# Sequence Changes in a Minibinder for a WHG Domain-Containing Protein

The target is a WHG domain-containing protein from Actinomycetes, possibly one domain of a longer chain.

Target sequence: MDATYATPGTPYERILKAAEAYVRFAAERPHQFRLLADPPNEPGALPGVADLVERHNDKLAAAINDGIADGTINPHLDPTTTATVLWAAMNGVLALHWRADRLRTDDTQVRGFVAAMTELVSAGLRRR

Starting minibinder, 64 residues: SMTKEEFVEALMDADSPEEIEEIIERYMEEHGTDLDEDEIKDLAEIVSFLLDFQLFFYELFNIL

In silico complex, binder last:
């Protein structure tokens, strides 16, 4: 178990590296992250962001549906609902980094929360 | 002229940040949207971020 998480290039380690890139982008580009996570109420919003997010979530839902079809993902999950929930959950975890009060998370805590969410999502997606 | 649907699909299929910027520039010119260089770069980084986010979940599904 522990050796799998520590070994470079393992599937789980590649997932954590992708999650760290996601965290790093949110930390370095907070305005861009907010455009994706909290739709703008102002004129001048960048064109097509909502369409991009919808297309992204459609592709994620299609991947979930493929996993249901091949027996790896829990067939009781609705692919569209699940994709939206995954998007919202990740955004919620990262948004804690931007709080202005004592609940604000630092980089180490964010990485830990993303890892915990990855574990919960894996357990929830896996076919039983 | 490129439709919004074609624009979104082109962005999702792009292979490099440079290609993403070119797609955005072409769409903006064809539709008269006046974005400056910084706004184009910001949008390209948002697209790049979405592609990285997609990779995260694809890798997660591969270990199930």
């Amino acid at each position: 178990m522990d050796a799998t998480y520590a070994t470079p290039g393992t599937p789980y380690e590649r997932i954590l590296k992708a999650a760290e890139a996601y965290v790093r982008f949110a930390a370095e580009r907070p305005h861009q992250f907010r455009l994706l996570a909290d739709p703008p109420n102002e004129p001048g919003a960048l064109p097509g962001v909502a369409d991009l997010v919808e297309r992204h979530n459609d592709k994620l839902a299609a991947a979930i549906n493929d996993g249901i079809a091949d027996g790896t993902i829990n067939p009781h999950l609705d692919p569209t609902t699940t994709a939206t929930v995954l998007w919202a959950a990740m955004n919620g975890v990262l948004a804690l980094h931007w709080r202005a009060d004592r609940l604000r998370t630092d980089d180490t805590q964010v990485r830990g929360f993303v890892a915990a969410m990855t574990e919960l999502v894996s357990a929830g997606l896996r076919r039983r | 002229s490129m439709t919004k649907e074609e624009f979104v699909e082109a962005l999702m299929d792009a292979d490099s940040p440079e290609e993403i910027e070119e797609i955005i520039e072409r769409y903006m010119e064809e539709h008269g949207t006046d974005l400056d260089e910084d706004e184009i770069k910001d949008l390209a980084e948002i697209v790049s971020f979405l592609l990285d986010f997609q990779l995260f979940f694809y890798e997660l599904f591969n270990i199930l």

Every structure and every binding effect described here was computed, and none was measured.

## Round 1: L50Q

This mutation replaced a greasy leucine in the binder's helix 3 with polar, uncharged glutamine. It underperformed the starting design in silico, so L50 stayed. The starting design had no confidently modelled placement on the target, and neither did the variant. With no reliable contacts before or after, the structures could not explain the result.

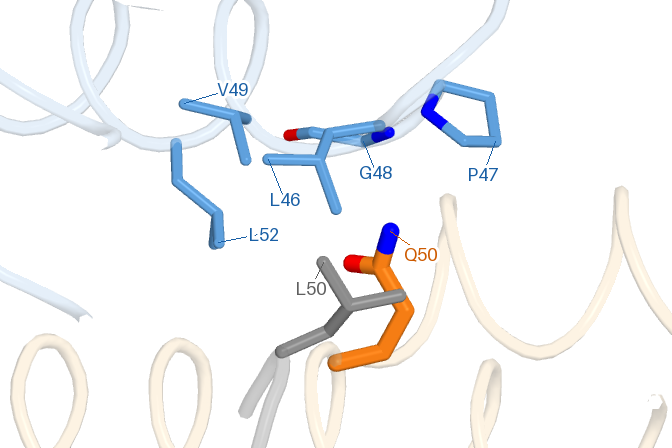
L50Q, with the old binder laid onto the new pose: old side chain gray, new one orange, and target residues L46, P47, G48, V49 and L52 blue. Here and below, any dashes link polar atoms that lie close in one sampled model; the discussion ignores those that don't recur across predictions.

## Round 2: I46T, F53M, L64F

Two of these mutations lay in helix 3, at positions 46 and 53, and the third in the loop at the binder's end. Together they underperformed in silico, and the starting design remained the running best. Again neither model placed the binder with confidence, so the loss could not be traced to a contact, nor pinned on any one of the three.

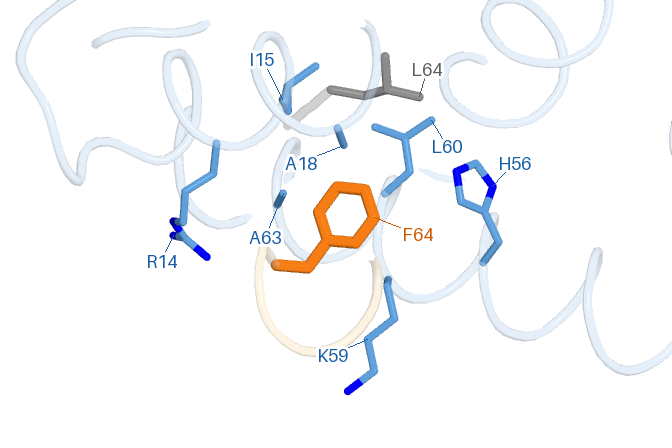
L64F, with the old binder laid onto the new pose, near target residues R14, I15, A18, H56, K59, L60 and A63.

## Round 3: I63N

Here a greasy isoleucine near the end of helix 3 became a small polar asparagine. The variant outperformed the starting design in silico and became the running best. N63 was now modelled against the target's P11. Because I63 had no trustworthy pose for comparison, that contact could not be called the cause, but as the only mutation in the round, I63N owned the predicted gain.

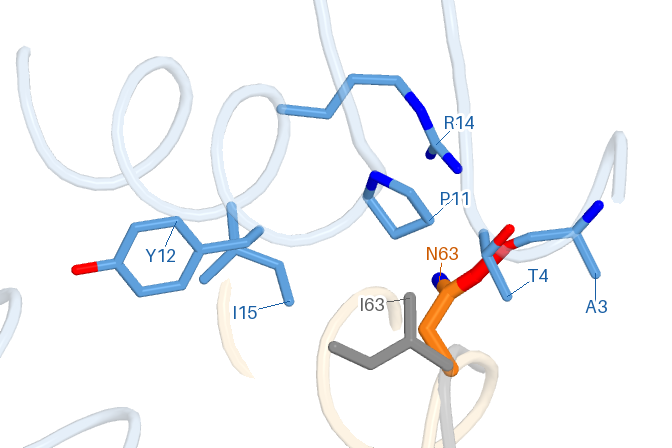
I63N near target residues A3, T4, P11, Y12, R14 and I15.

## Round 4: L64F

Position 64, in the end loop, was changed alone this time, from leucine to the larger, aromatic phenylalanine. The variant underperformed in silico, and L64 was kept. In the running best, L64 nestled against the target's I73, S122 and L125; with F64, no confident placement survived. A plausible inference is that the site suited leucine's size better than a bulkier ring.

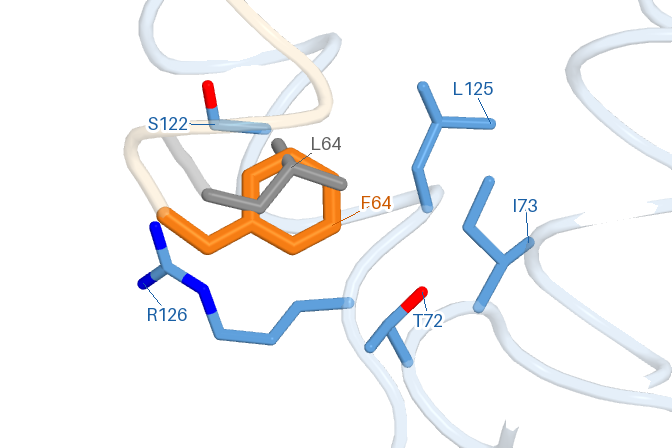
L64F near target residues T72, I73, S122, L125 and R126.

## Round 5: D42W, L60Y, N63D

All three mutations fell in helix 3, and the set underperformed the running best by a wide margin in silico. None was carried forward. Before the change, D42 hydrogen-bonded to the target's Q32, L60 lay against T118 and V121, and N63 touched P11. Afterward the modelled placement was no longer confident. Tryptophan lacks aspartate's charged, hydrogen-bonding group, which may have mattered, but the round could not separate the three changes.

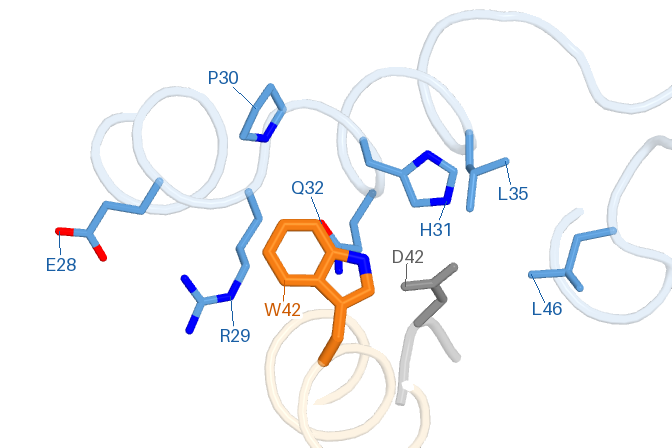
D42W, laid onto the earlier design's pose, near target residues E28, R29, P30, H31, Q32, L35 and L46.

## Round 6: E59R

This mutation reversed the charge of a helix 3 residue facing the target's R14. In silico it neither outperformed nor underperformed the running best in any meaningful way, and E59 was retained. E59 had formed a salt bridge with R14. R59 gave that up, but its side chain hydrogen-bonded to R14's backbone and rested against R14 and I15. The binder's F61 also gained contact with I73. The new contacts probably offset the lost attraction.

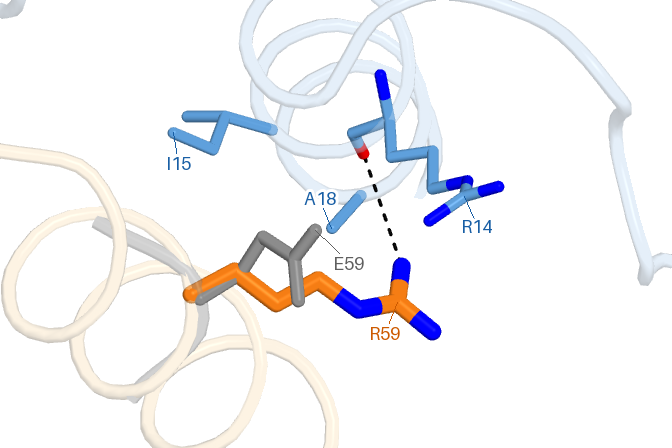
E59R near target residues R14, I15 and A18.

## Round 7: L50H, F53L

Two helix 3 neighbors of the target's H56 were changed, and the pair far underperformed the running best in silico. Both were dropped. L50 had contacted the target's L36, L52 and H56, while F53 had sat among Y22, H56, W87 and M90. No confident pose remained. Leucine has no aromatic ring to set against Y22 and W87, a likely weakness of F53L, though L50H could share the blame.

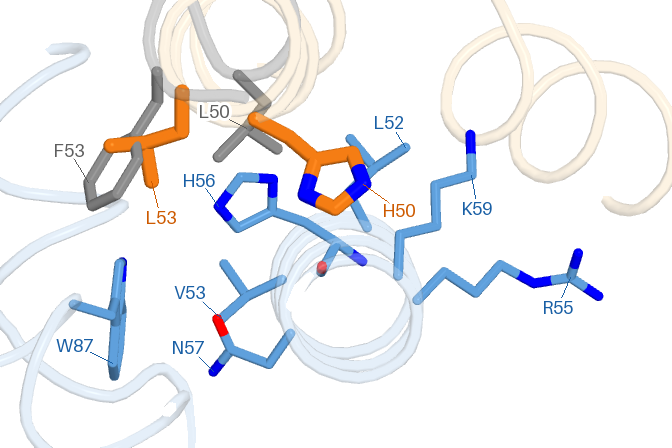
L50H and F53L, laid onto the earlier design's pose, near target residues L52, V53, R55, H56, N57, K59 and W87.

## Round 8: F49I, L50Q

Adjacent positions in helix 3 changed together, and in silico the variant performed on a par with the running best, which stayed in place. I49 held the same target neighbors as F49: Y22, F25 and L36. Q50 likewise kept L50's contacts with L36, L52 and H56, and its backbone gained a hydrogen bond to H56. The level result fits this preserved contact pattern; isoleucine, though smaller than phenylalanine, is still greasy.

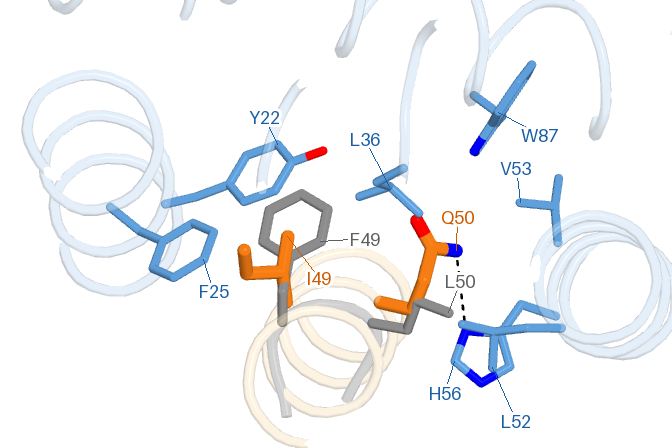
F49I and L50Q near target residues Y22, F25, L36, L52, V53, H56 and W87.

## Round 9: F49P

A single mutation put proline in the middle of helix 3. It far underperformed in silico, and F49 stayed. The contacts F49 had made with the target's Y22, F25 and L36 could no longer be modelled with confidence. Proline disrupts helices, so the likeliest problem was damage to the helix that carries much of the interface, rather than the loss of one side chain.

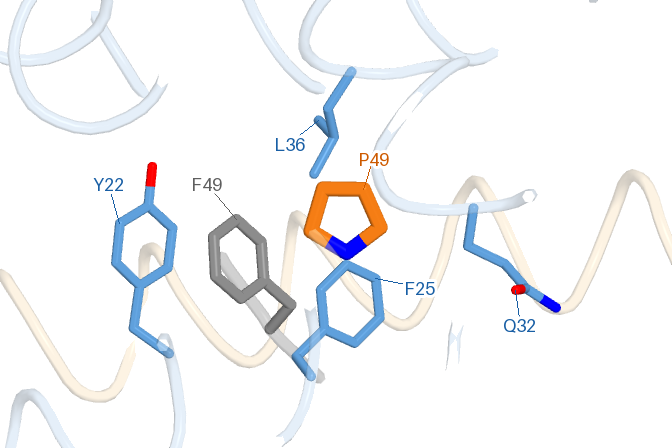
F49P, laid onto the earlier design's pose, near target residues Y22, F25, Q32 and L36.

## Round 10: E9R, F49L, L60F

One mutation was in helix 1 and two were in helix 3. The combination underperformed the running best in silico and was set aside. E9 had made no steady contact with the target; F49 had met Y22, F25 and L36, and L60 had met T118 and V121. None of the replacements had a confident pose. A ring at position 60 may be too bulky beside T118 and V121, but that inference could not be tested apart from the other two changes.

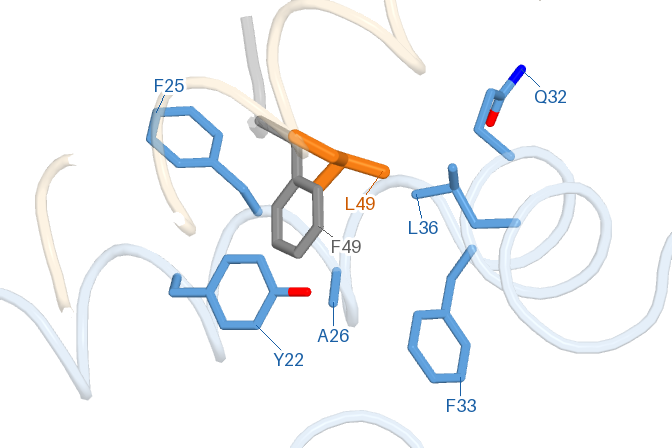
F49L near target residues Y22, F25, A26, Q32, F33 and L36.

## Round 11: E9K, F56I, F61Y

Position 9 changed again, this time alongside two phenylalanines of helix 3. The trio underperformed in silico, leaving the running best untouched. F56 had contacted the target's I15, A19 and M90, and F61 had filled a greasy patch formed by A63, I64, L86 and L125. The variant's placement was not confident. Tyrosine would bring a polar hydroxyl to that patch, a possible cost, although no single mutation could be blamed.

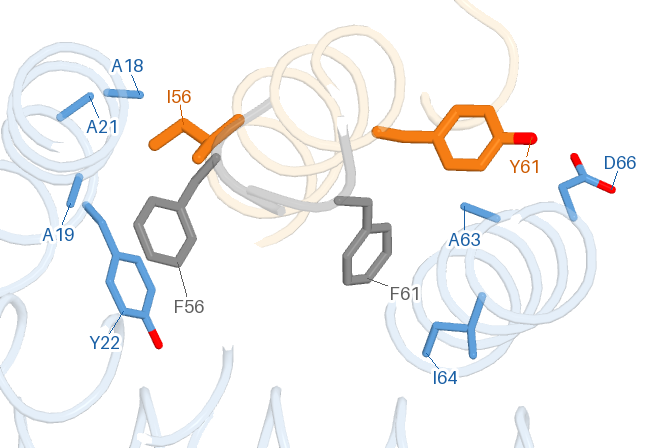
F56I and F61Y, laid onto the earlier design's pose, near target residues A18, A19, A21, Y22, A63, I64 and D66.

## Round 12: E9Q, F61V

This pair joined a helix 1 change to a smaller greasy residue at position 61. In silico it came out level with the running best and was not carried forward. Q9 hydrogen-bonded to the target's R55, where E9 had made no steady contact. V61 still touched A63 and I64 but lost L86 and L125, as expected from a shorter side chain. Elsewhere, the binder's L35 reached P47 and F56 reached A18, while M12's backbone lost its hydrogen bond to K59. Gains and losses seemed roughly to cancel.

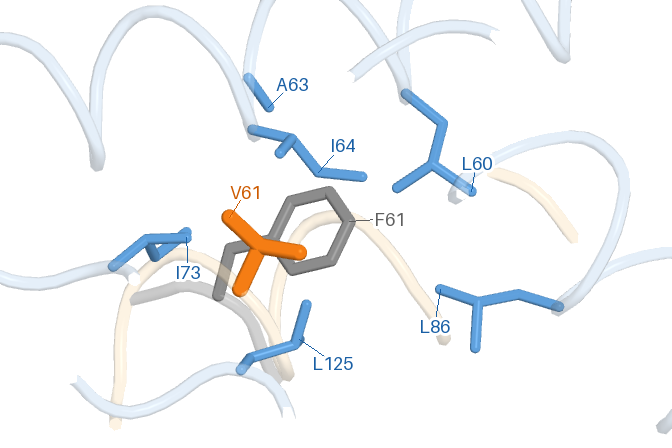
F61V near target residues L60, A63, I64, I73, L86 and L125.

## Round 13: Q54M, L55D, E59R

Three helix 3 mutations were made together, and they outperformed the running best in silico. All three were carried forward. M54 kept Q54's contact with the target's K59 and added H56, which suits a flexible, greasy side chain. Position 55 had no steady target contact before or after. R59 lost E59's salt bridge and brought like charge close to R14, yet it lay against R14 and I15. L35 gained P47, and M12's backbone lost its hydrogen bond to K59. Since E59R alone had been neutral, the gain probably involved Q54M, L55D or the combination.

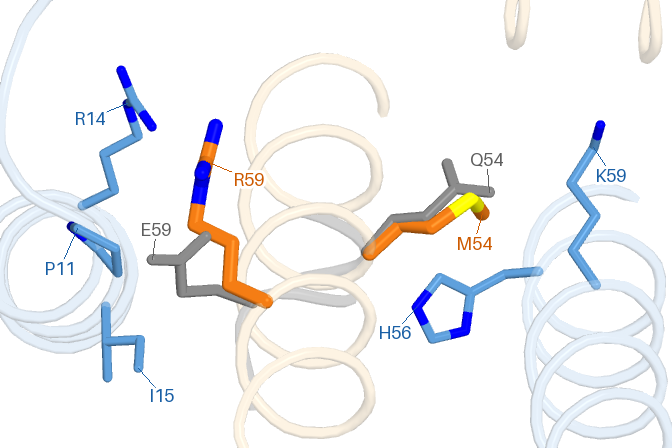
Q54M and E59R near target residues P11, R14, I15, H56 and K59.

## Round 14: L35Q, F53Y

One mutation lay in a binder loop and the other in helix 3. The pair outperformed the running best in silico, and both were kept. Q35 gave up L35's contact with the target's P47. Y53 stayed against Y22, W87 and M90, exchanged H56 for L60, and hydrogen-bonded through its side chain to W87's backbone. That added bond, made while the aromatic ring was retained, may have helped. Helix 1 also shifted its contacts: K4 lost a salt bridge with D51, V8 traded D51 and R55 for G48, and M12 gained D51 and a backbone hydrogen bond to K59.

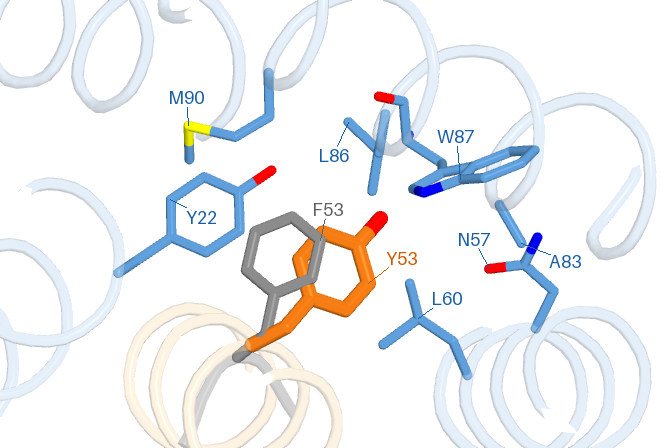
F53Y near target residues Y22, N57, L60, A83, L86, W87 and M90.

## Round 15: M12I, E45T, F49G

These mutations touched helix 1 once and helix 3 twice. The variant outperformed the running best in silico and replaced it. I12 kept the target's L52 and R55 and its backbone hydrogen bond to K59, but lost D51. T45 exchanged E45's salt bridge with R29 for contact with R29 and Q32. G49 retained only faint contact with Y22 and F25. Around them, E9 gained a salt bridge with R55 as D13 lost one; D52 met Y22, F56 met M117, and L60 left T118. This mixed ledger did not clearly explain the gain.

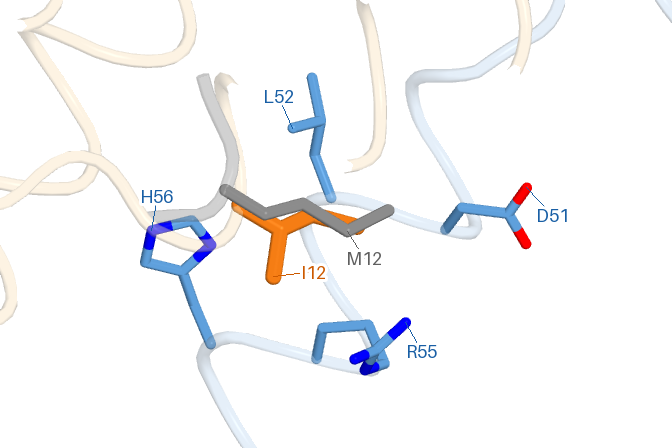
M12I near target residues D51, L52, R55 and H56.

## Round 16: Y58F, F61L

Two aromatic residues near the end of helix 3 were altered, and the variant underperformed in silico. Neither mutation was retained. F58 kept Y58's contacts with the target's L60 and A63. L61, however, held only A63, where F61 had also touched L60, I64, L86 and L125. F56 lost M117 and T118, and F57 exchanged M90 for I64, while T45 gained F25. The smaller side chain at position 61 was the more likely liability, though the two changes were not separated.

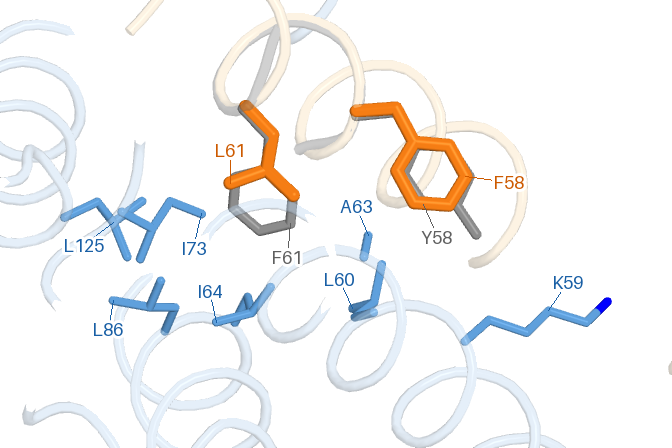
Y58F and F61L near target residues K59, L60, A63, I64, I73, L86 and L125.

## Round 17: I46V, L50Q, Y53F

Three helix 3 mutations went in together, one of them returning position 53 to phenylalanine. They outperformed the running best in silico and were carried forward. V46 kept the target's Q32 and L36 but lost L35. Q50 kept L52 and H56 but lost L36 and W87. F53 held all of Y53's side-chain neighbors, Y22, L60, W87 and M90, without the hydrogen bond to W87's backbone. In helix 1, I12 gained G48 but lost its backbone bond to K59, and V8 lost L52; Y58 also lost L60. D13 now paired with R55 and D15 with K59, and these opposite charges may have offset the losses.

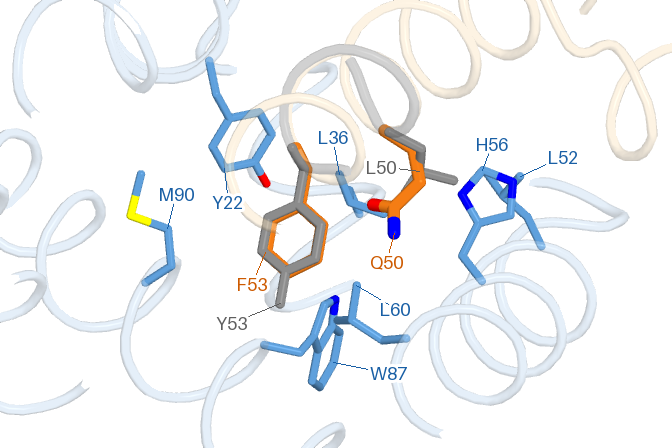
L50Q and Y53F near target residues Y22, L36, L52, H56, L60, W87 and M90.

## Round 18: Q50R, Y58F, F61G

The last set altered three helix 3 positions, and it far underperformed the running best in silico. All three mutations were rejected. Q50 had touched the target's L52 and H56, Y58 had touched A63, and F61 had contacted L60, A63, I64, L86 and L125. None of these contacts survived in a confident pose. Glycine has no side chain to fill the greasy patch around position 61, a probable contributor, but the other changes could not be cleared.

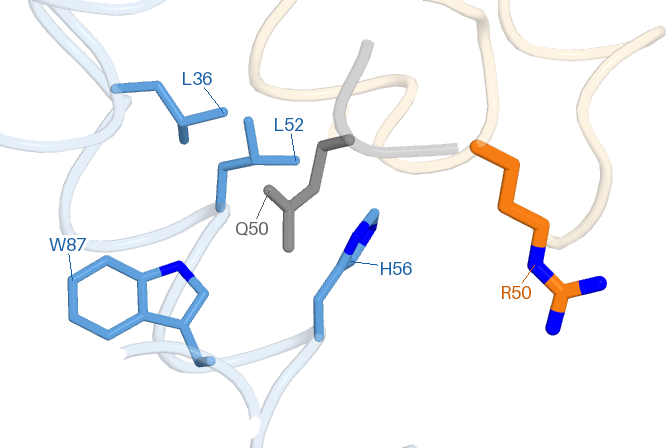
Q50R, laid onto the earlier design's pose, near target residues L36, L52, H56 and W87.

## The Final Design

The overall best was the round 17 design, which far outperformed the starting design in silico and had a confidently predicted interface.

Final sequence: SMTKEEFVEALIDADSPEEIEEIIERYMEEHGTDQDEDEIKDLATVVSGQLDFMDFFYRLFNNL

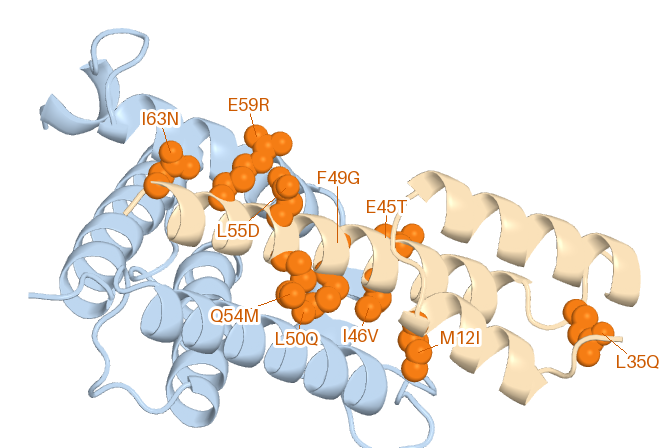
The whole final complex, with the target pale blue, the binder pale orange, and the side chains that differ from the start shown as orange spheres.

## What This Target Wants from a Binder

The predictions favor a greasy, partly aromatic helix 3 set against the target's helices. F53 sat among Y22, L60, W87 and M90; both winning variants there were aromatic, while leucine and methionine appeared only in losing sets. F61 filled the patch of L60, A63, I64, L86 and L125. Valine held level there, but tyrosine, leucine and glycine all came in losing sets, so phenylalanine is the safest choice. F56, beside A18, A19, M90, M117 and T118, is also worth keeping, though its only replacement was tested in company.

Size matters near the helix's end. Leucine is favored at 64, where phenylalanine lost on its own, and probably at 60, where both aromatic replacements belonged to losing sets. At 63, asparagine beat isoleucine in a clean test.

Position 49 tolerated isoleucine, and glycine in a winning set, but proline alone was severely penalized: the helix must stay intact. Position 50 depended on context. Glutamine lost alone in the starting design, later held level, and then joined a winning set; histidine and arginine appeared only in sets that lost heavily.

Polar partners belong at the edges. D42 is best kept for its hydrogen bonds to H31 and Q32. Acids at 9 and 13 can face R55, and one at 15 can face K59; basic residues at position 9 occurred only in losing sets. Methionine at 54 and arginine at 59 are reasonable, although arginine alone brought no gain.

The predictions therefore favor keeping the aromatic core, matching acids to the target's basic residues, and avoiding proline in helix 3 or extra bulk at its end.